The target is a bacterial histidine kinase, or possibly one domain of it. The site consists mostly of surface loops, with a neighbouring strand.

Target sequence: MPRISDKVATAVYRITQESLTNVARHSGASRVDVFLRADDGALLLTVEDDGRGFDPDRLGESGGLGVIGMRERASLIGGTLSIGSRPGGGVRIDLNVPLDVAQGEPA

The starting design is an antibody Fv: VH: EVQLQQSGAELVKPGASVKLSCKASGYTFTEFYMHWVKQRPGRGLEWIGRINPRNGEAKYNLKFKSKATLTVDKPSSTAYMQLSSLTSEDSAVYYCARLSSDYRNPSAYWGQGTTLTVSS VL: QAVVTQESALTTSPGETVTLTCRSSTGAVTTSDYVNWVQEKPRHLFTGLIGGTSNRIPGVPARFSGSLIGNKAALTITGAQTEDEAIYFCALRTEDSLVFGGGTKLTVL

Predicted structure:
Amino acid sequence: MPRISDKVATAVYRITQESLTNVARHSGASRVDVFLRADDGALLLTVEDDGRGFDPDRLGESGGLGVIGMRERASLIGGTLSIGSRPGGGVRIDLNVPLDVAQGEPA
Amino acid sequence: EVQLQQSGAELVKPGASVKLSCKASGYTFTEFYMHWVKQRPGRGLEWIGRINPRNGEAKYNLKFKSKATLTVDKPSSTAYMQLSSLTSEDSAVYYCARLSSDYRNPSAYWGQGTTLTVSS
Amino acid sequence: QAVVTQESALTTSPGETVTLTCRSSTGAVTTSDYVNWVQEKPRHLFTGLIGGTSNRIPGVPARFSGSLIGNKAALTITGAQTEDEAIYFCALRTEDSLVFGGGTKLTVL
């Protein structure tokens, strides 16, 4: 794992935390997987569950404030966030942060 | 069976207001947003807005913010759209729609449409 | 505010595969846009086909599929039928909005 700045580490933690909260509140999932890796010049976070998926039209799910906040957090650290349905059900969230941004200036 | 039953055709004069209705049945009315859509011949579909039937909160396409007012009546499972200060540009077919992107049970239910004619 | 663009018209023949596309002015279409596809037939008959980019609505024939291709959403009809002649709209479901494309008139000859 390459070294990452405190700012990026905090954002990744908060996005992971909010993603897991969404799984607990919305999904009915029996499993959630979290992957954090560095690959092809980027820091990559994936959160993936096997629940019923995120539905922007179902009340309680689409009214969740976490998606907007997660995208804002990703943007502030130069990353991009995507959320979508998995084949076979559930939600997949991907965060991509370029490593030159993720590492920042040495402390 | 999910159904969205809309009110009948309206013929109204310019400057008046009209209130269109959409009665939902076959599902829990407060579980999903309700959307409203305008269709003019040759103009495709325009989203007007959507309403949260649980608390009455509505969001609007900016184009329609001063034209349309969305409300609900929870006991009757009915959504309403009031259109004000009518002009000939408001002549169209109006639909309510309830969508869901749920992987396990995706759905898209459309009302039959209400034709509004604004004529002198 | 996004502008969603579709082909205005396409022509195909029975048995052919045809792909309709849906592009956004604000960038690439992703699964975060929860793309919906709807079919309009005469007398304002709207039938939902696809929700959430690729989730076929129950009862919709298997020849209809939704996907992302490059930066666009796509509706593919594999083995088009004469009854598939219709107008097809895509819609992007983003945050608190729903943005329709202009619609594609599909002719099956």

All structures and binding outcomes described here are computed predictions, not measurements. Residues are numbered sequentially along each chain, without an antibody numbering scheme.

At the start, the heavy chain holds the target loop from Asp55 to Leu59 and reaches target Gly88 and Gly89. The light chain meets target Phe54, Pro56, Asp57 and Ile83.

The first variant combines heavy-chain Phe32 to Tyr and Arg104 to Gly with light-chain Asp33 to Asn, and ranks about level with the start. Tyr32 still lies against target Arg58 and adds a hydrogen bond, while the other two positions hold no lasting contact. Light-chain Arg93 loses its hydrogen bond to target Pro56, perhaps offsetting that gain.

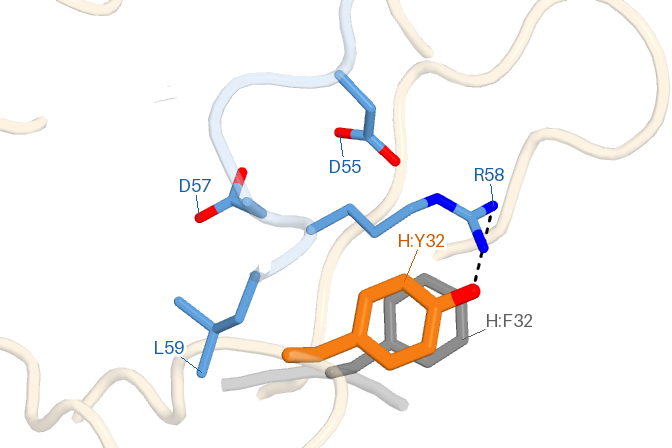
Heavy-chain Phe32 to Tyr near target Asp57 and Arg58, with the old side chain gray, the new one orange and target residues blue. These views use one predicted model apiece and draw its polar contacts as dashes; a bond that most other predictions lack is treated as absent in the text.

Heavy-chain Tyr33 to Phe and Ser100 to Ala, with light-chain Arg93 to Ser, give a poorer predicted binder. It has no reliable placement, possibly because it lacks both the hydroxyl that bonds to target Asp55 and the charge that pairs with target Asp57.

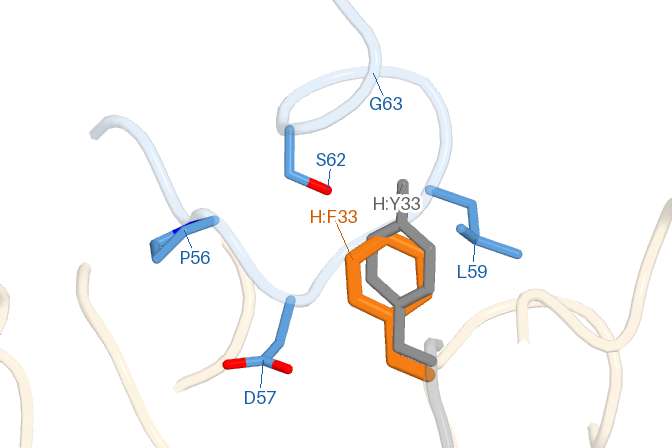
Heavy-chain Tyr33 to Phe, overlaid on the earlier pose near target Pro56, Asp57 and Leu59.

Changing heavy-chain Leu99 to Tyr alongside light-chain Ser32 to Phe and Arg93 to Lys is expected to reduce affinity. The new contacts are uncertain, but phenylalanine's side chain cannot copy serine's hydrogen bond to the target Ile83 backbone, and lysine may imitate arginine poorly at target Pro56 and Asp57.

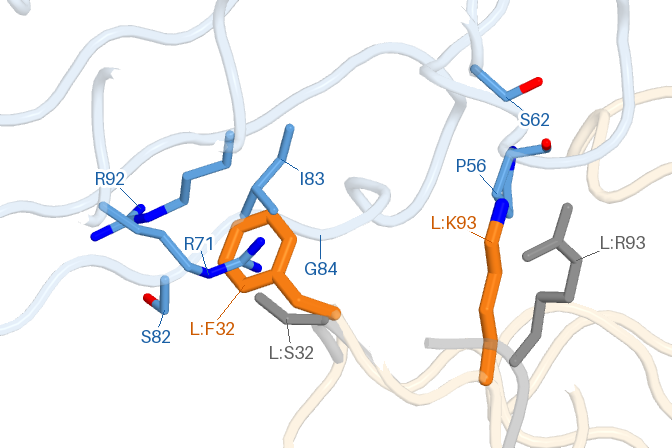
Light-chain Ser32 to Phe and Arg93 to Lys, overlaid on the earlier pose near target Pro56 and Ile83.

With heavy-chain Tyr103 to His and light-chain Ser32 to Leu and Tyr34 to Val, predicted binding hardly changes. His103 keeps a ring against target Gly88 and Gly89. Leu32 trades the hydrogen bond to target Ile83 for contact with target Arg92 and Asp94, while the smaller Val34 reaches target Pro56 but no longer Phe54.

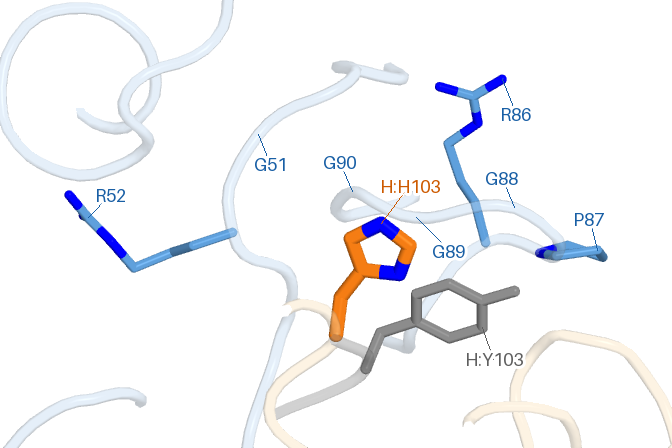
Heavy-chain Tyr103 to His near target Arg52, Gly88 and Gly89.

A variant with heavy-chain Glu31 to Phe and Ser100 to Gly, plus light-chain Thr31 to Glu, ranks lower. Its position on the target is unresolved. Removing Glu31's salt bridge to target Arg58 and Ser100's hydrogen bond to target Asp55 may loosen the heavy chain's hold.

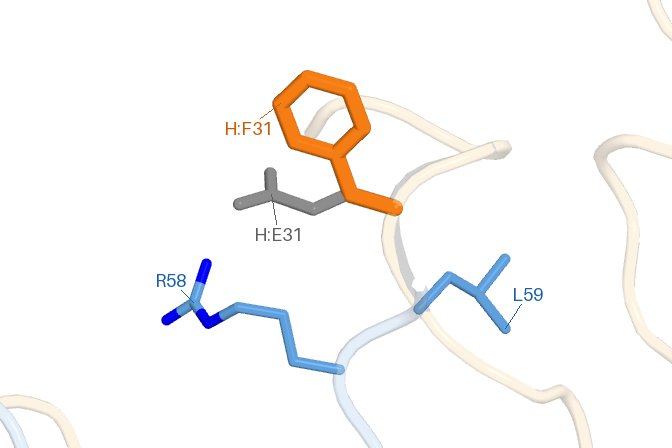
Heavy-chain Glu31 to Phe, overlaid on the earlier pose near target Arg58 and Leu59.

Heavy-chain Thr30 to Val alone leaves predicted affinity about the same. These similarly sized side chains only graze target Leu59, so the hydroxyl appears dispensable.

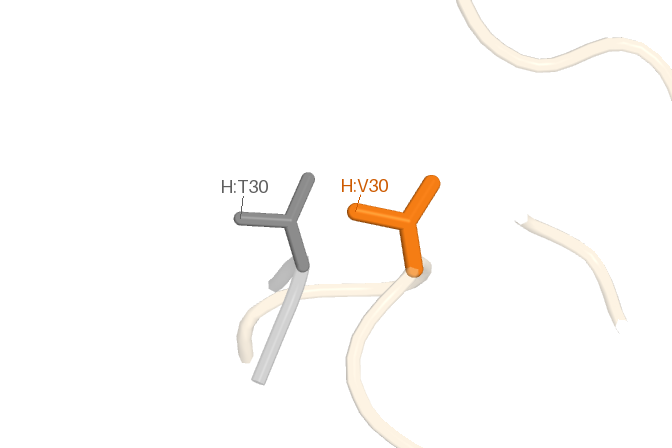
Heavy-chain Thr30 to Val, with no target residue close enough to draw.

Heavy-chain Tyr103 to Arg ranks level with the start. Arginine stays against target Gly89 but gives up tyrosine's packing and hydrogen bond at Gly88, while heavy-chain Tyr33 gains contact with target Pro56. The ring at position 103 seems unnecessary.

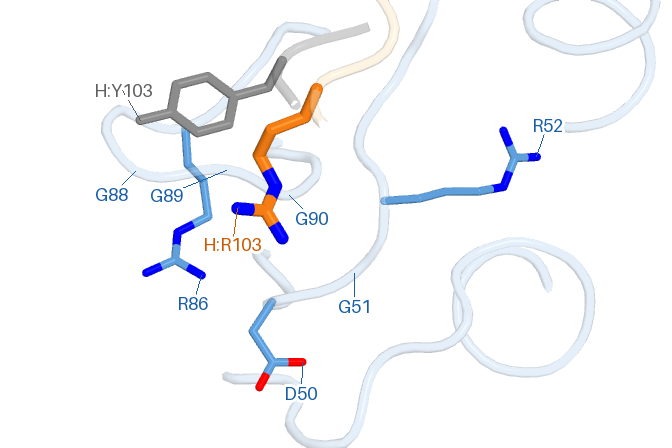
Heavy-chain Tyr103 to Arg near target Gly88 and Gly89.

Together, heavy-chain Phe32 to Tyr, Leu99 to Phe and Tyr103 to Gln have little effect on predicted binding. The first two contact the target as before. Gln103 leaves target Gly88 and hydrogen bonds to Ser85 and the Gly90 backbone, but some packing on target Asp57 and Arg58 disappears elsewhere. New hydrogen bonds need not mean a net gain.

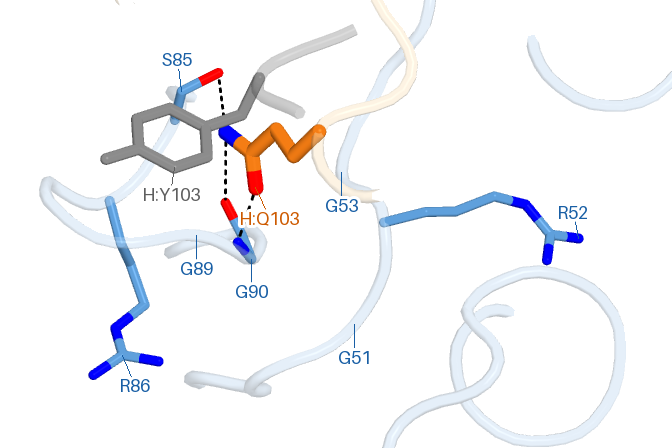
Heavy-chain Tyr103 to Gln near target Arg52, Ser85 and Gly90.

Heavy-chain Ser100 to Gly with light-chain Tyr34 to Glu and Arg93 to Gln is predicted to diminish binding. No dependable pose emerges. Adding an acid and removing a base may suit the loop bearing target Asp55 and Asp57 poorly, and Ser100's hydroxyl is missing again.

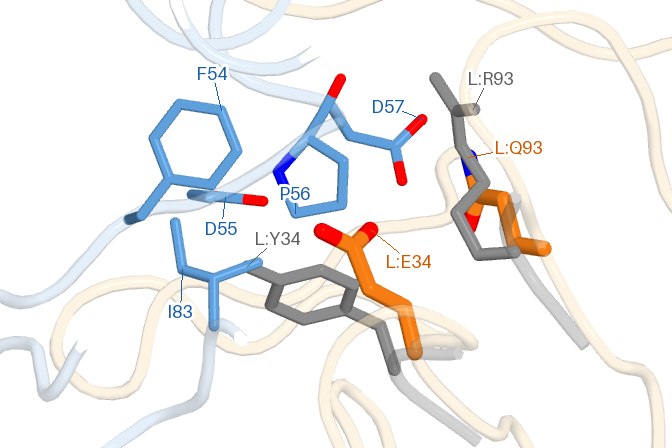
Light-chain Tyr34 to Glu and Arg93 to Gln, overlaid on the earlier pose near target Phe54, Pro56 and Asp57.

Combining heavy-chain Glu31 to Asp and Asn52 to Arg with light-chain Ser32 to Thr yields a poorer predicted binder. Its placement is uncertain, though the shorter acid may struggle to reach target Arg58, and a long, charged arginine may fit badly where asparagine meets target Leu59.

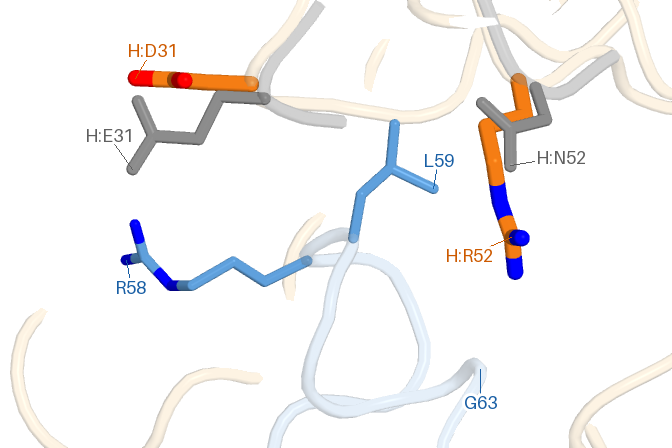
Heavy-chain Glu31 to Asp and Asn52 to Arg, overlaid on the earlier pose near target Arg58 and Leu59.

Heavy-chain Leu99 to Phe with light-chain Thr31 to His and Tyr34 to Ala is expected to enhance affinity, and replaces the start as the best design so far. The pose shifts. Ala34 gives up tyrosine's packing on target Phe54 and Pro56, and His31 bonds through its backbone to target Arg86, whereas threonine only brushes Ile83 and Gly84. Light-chain Ser32 leaves target Ile83 and joins light-chain Thr30 in hydrogen bonding to target Glu48. Phe99, like leucine, scarcely meets target Asp57. Removing the bulky tyrosine may let the light chain settle differently, but no substitution is tested alone.

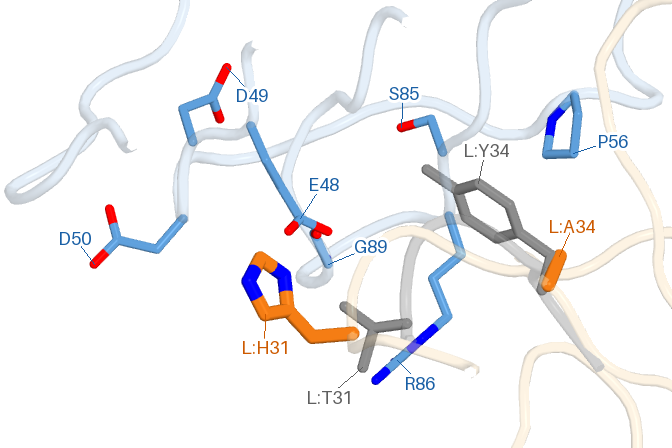
Light-chain Thr31 to His and Tyr34 to Ala near target Glu48, Pro56 and Arg86, with the old binder overlaid on the new pose.

On this background, heavy-chain Ala108 to Ser with light-chain Asp33 to Asn and Glu95 to Met ranks higher, and all three are carried forward. Glu95 hydrogen bonds to target Ser62 and pairs with Arg71. Met95 instead nestles against target Ser62, Val67 and Ile83, keeping the backbone bond to Ile83. A flexible nonpolar side chain plausibly suits this partly hydrophobic patch, although the credit may be shared. Asn33 keeps the backbone bond to target Arg86, Ser108 has no lasting contact, and light-chain Ala28 gains a backbone bond to target Arg92.

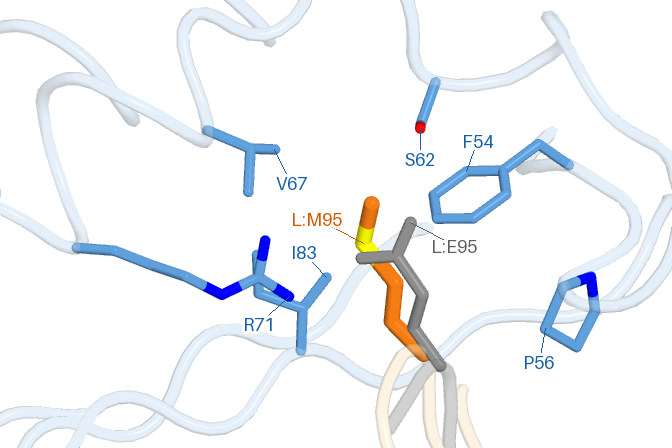
Light-chain Glu95 to Met near target Ser62, Val67, Arg71 and Ile83.

Heavy-chain Tyr33 to Arg alone is predicted to diminish binding sharply. Tyrosine lies against target Pro56, Asp57 and Leu59. Arginine keeps the backbone bond to Asp57 and adds a hydrogen bond to Pro56, but packs only against Leu59. Farther away, light-chain His31 loses contact with target Glu48, Asp50 and Gly89. A positive charge near an acidic loop apparently cannot replace the ring's broad surface.

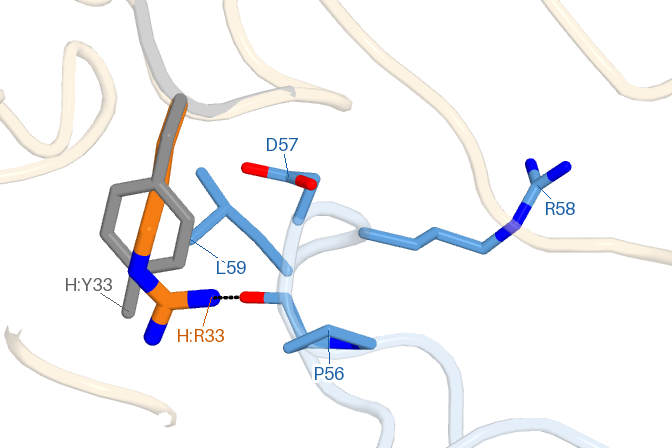
Heavy-chain Tyr33 to Arg near target Pro56, Asp57 and Leu59.

Heavy-chain Tyr33 to Arg and Tyr103 to Thr, with light-chain Ser32 to Ile, rank lower than the best design so far. Arg33 sheds the same packing, and Thr103 barely reaches target Pro87, where tyrosine rests. Ile32 meets target Gly84 and Arg92 but loses serine's hydrogen bonds to Glu48 and Gly89, suggesting that this pose prefers a small polar residue there.

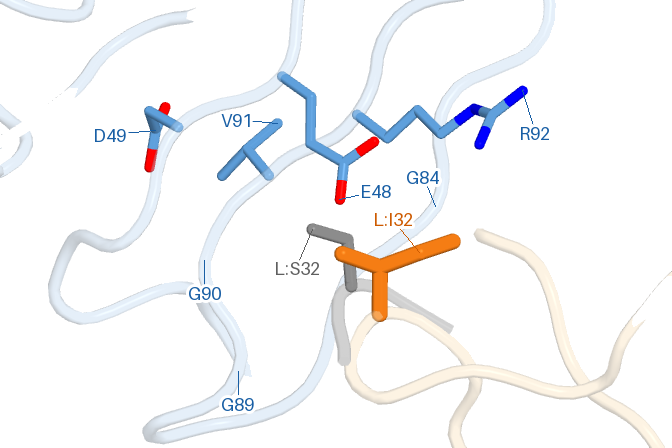
Light-chain Ser32 to Ile near target Glu48, Gly84, Gly89 and Arg92.

Heavy-chain Asn52 to Asp with light-chain Thr30 to Lys and Ser54 to Gly makes a far poorer predicted binder. It cannot be placed reliably. Lysine could complement target Glu48 in charge but may be too long to replace threonine there, and Asp52 would put a charge beside nonpolar target Leu59. The original Ser54 only skims target Arg86.

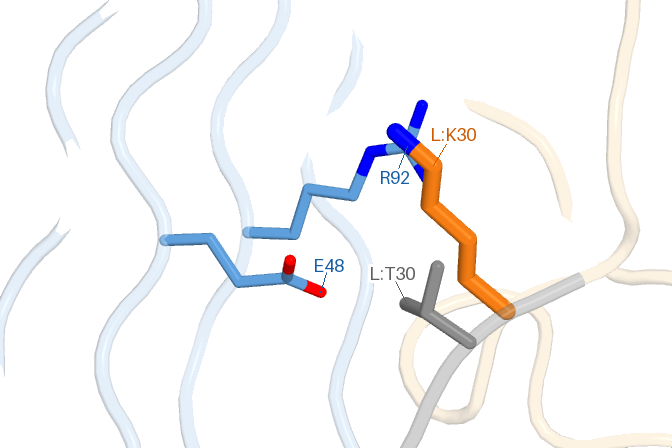
Light-chain Thr30 to Lys, overlaid on the earlier pose near target Glu48 and Arg92.

Light-chain Arg93 to Asp leaves expected affinity about unchanged and is not kept. The salt bridge to target Asp57 gives way to a close pair of like charges, and the contacts with target Pro56 vanish. New light-chain contacts may compensate: Thr94 with target Gly84, Met95 with target Phe54, and Asp96 with target Ile83.

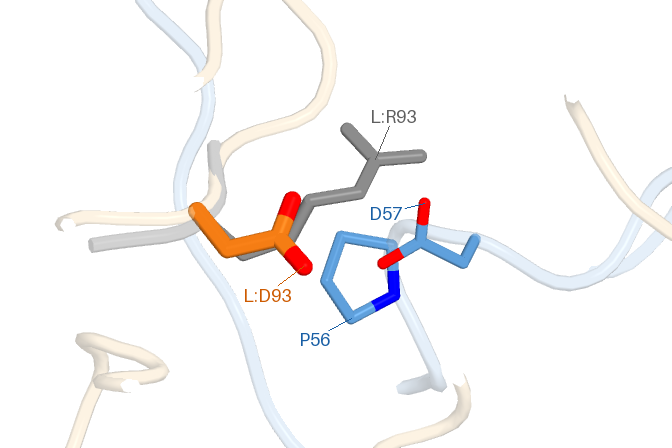
Light-chain Arg93 to Asp near target Pro56 and Asp57.

Heavy-chain Phe32 to Lys and Asp102 to Glu, plus light-chain Ala28 to Pro, are expected to reduce affinity greatly. The pose is uncertain. Lysine may repel target Arg58 where the ring lay against it, the longer acid may disturb the salt bridge to that arginine, and proline may distort the backbone that bonds to target Arg92.

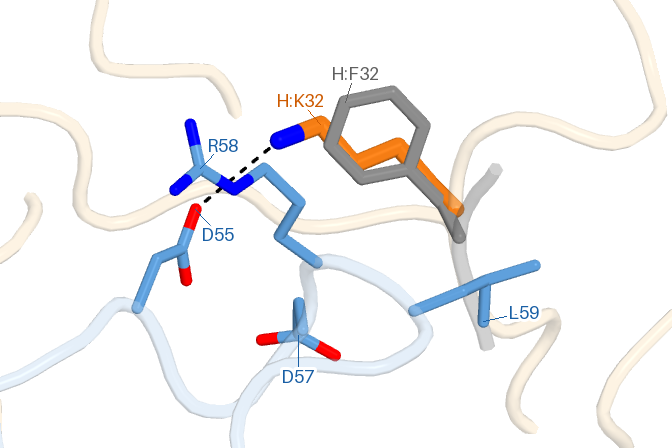
Heavy-chain Phe32 to Lys near target Asp55, Asp57 and Arg58.

Light-chain Val29 to Ile is predicted to boost binding and is kept. Neither residue touches the target consistently, so the contacts do not explain the gain.

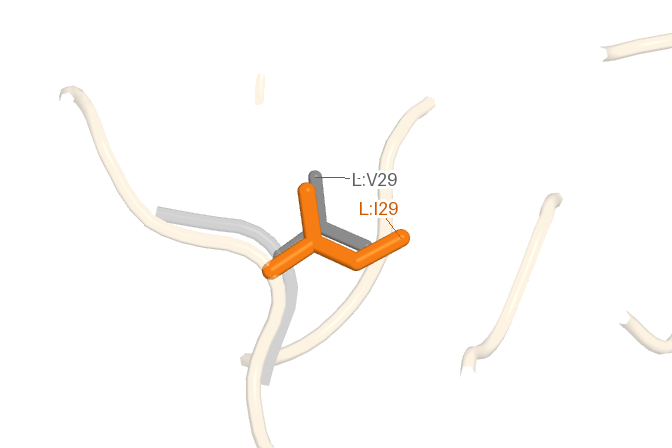
Light-chain Val29 to Ile, with no target residue close enough to draw.

This variant is the best overall and ranks far higher than the start. It carries heavy-chain Phe99 and Ser108 and light-chain Ile29, His31, Asn33, Ala34 and Met95, and its interface is predicted with confidence.

Final sequence: VH: EVQLQQSGAELVKPGASVKLSCKASGYTFTEFYMHWVKQRPGRGLEWIGRINPRNGEAKYNLKFKSKATLTVDKPSSTAYMQLSSLTSEDSAVYYCARFSSDYRNPSSYWGQGTTLTVSS VL: QAVVTQESALTTSPGETVTLTCRSSTGAITHSNAVNWVQEKPRHLFTGLIGGTSNRIPGVPARFSGSLIGNKAALTITGAQTEDEAIYFCALRTMDSLVFGGGTKLTVL

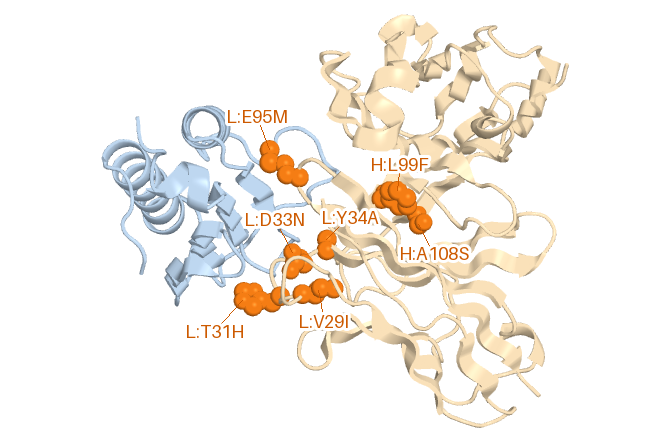
The final complex, with the target pale blue, the binder pale orange and side chains that differ from the start as orange spheres.

The predictions favor a binder that surrounds the target's Asp55 to Leu59 loop with rings and polar partners. The clearest requirement is heavy-chain Tyr33 lying across that loop. Combined variants also suggest keeping heavy-chain Glu31 and an aromatic residue at heavy-chain position 32 beside target Arg58, uncharged heavy-chain Asn52 beside target Leu59, and the heavy-chain Ser100 hydroxyl for target Asp55.

On the light chain, they favor small hydroxyl-bearing Thr30 and Ser32 at target Glu48, together with His31, a small Ala34, and nonpolar Met95 against target Val67 and Ile83, though none of these is isolated. Light-chain Ile29 helps without steady contact. Heavy-chain position 103 is tolerant in the starting pose, and light-chain Arg93 is replaceable in the later one. The predictions argue against arginine at heavy-chain position 33 and, less certainly, against positive charge beside target Arg58, new charge beside target Leu59, and bulky replacements for the hydroxyls facing target Glu48.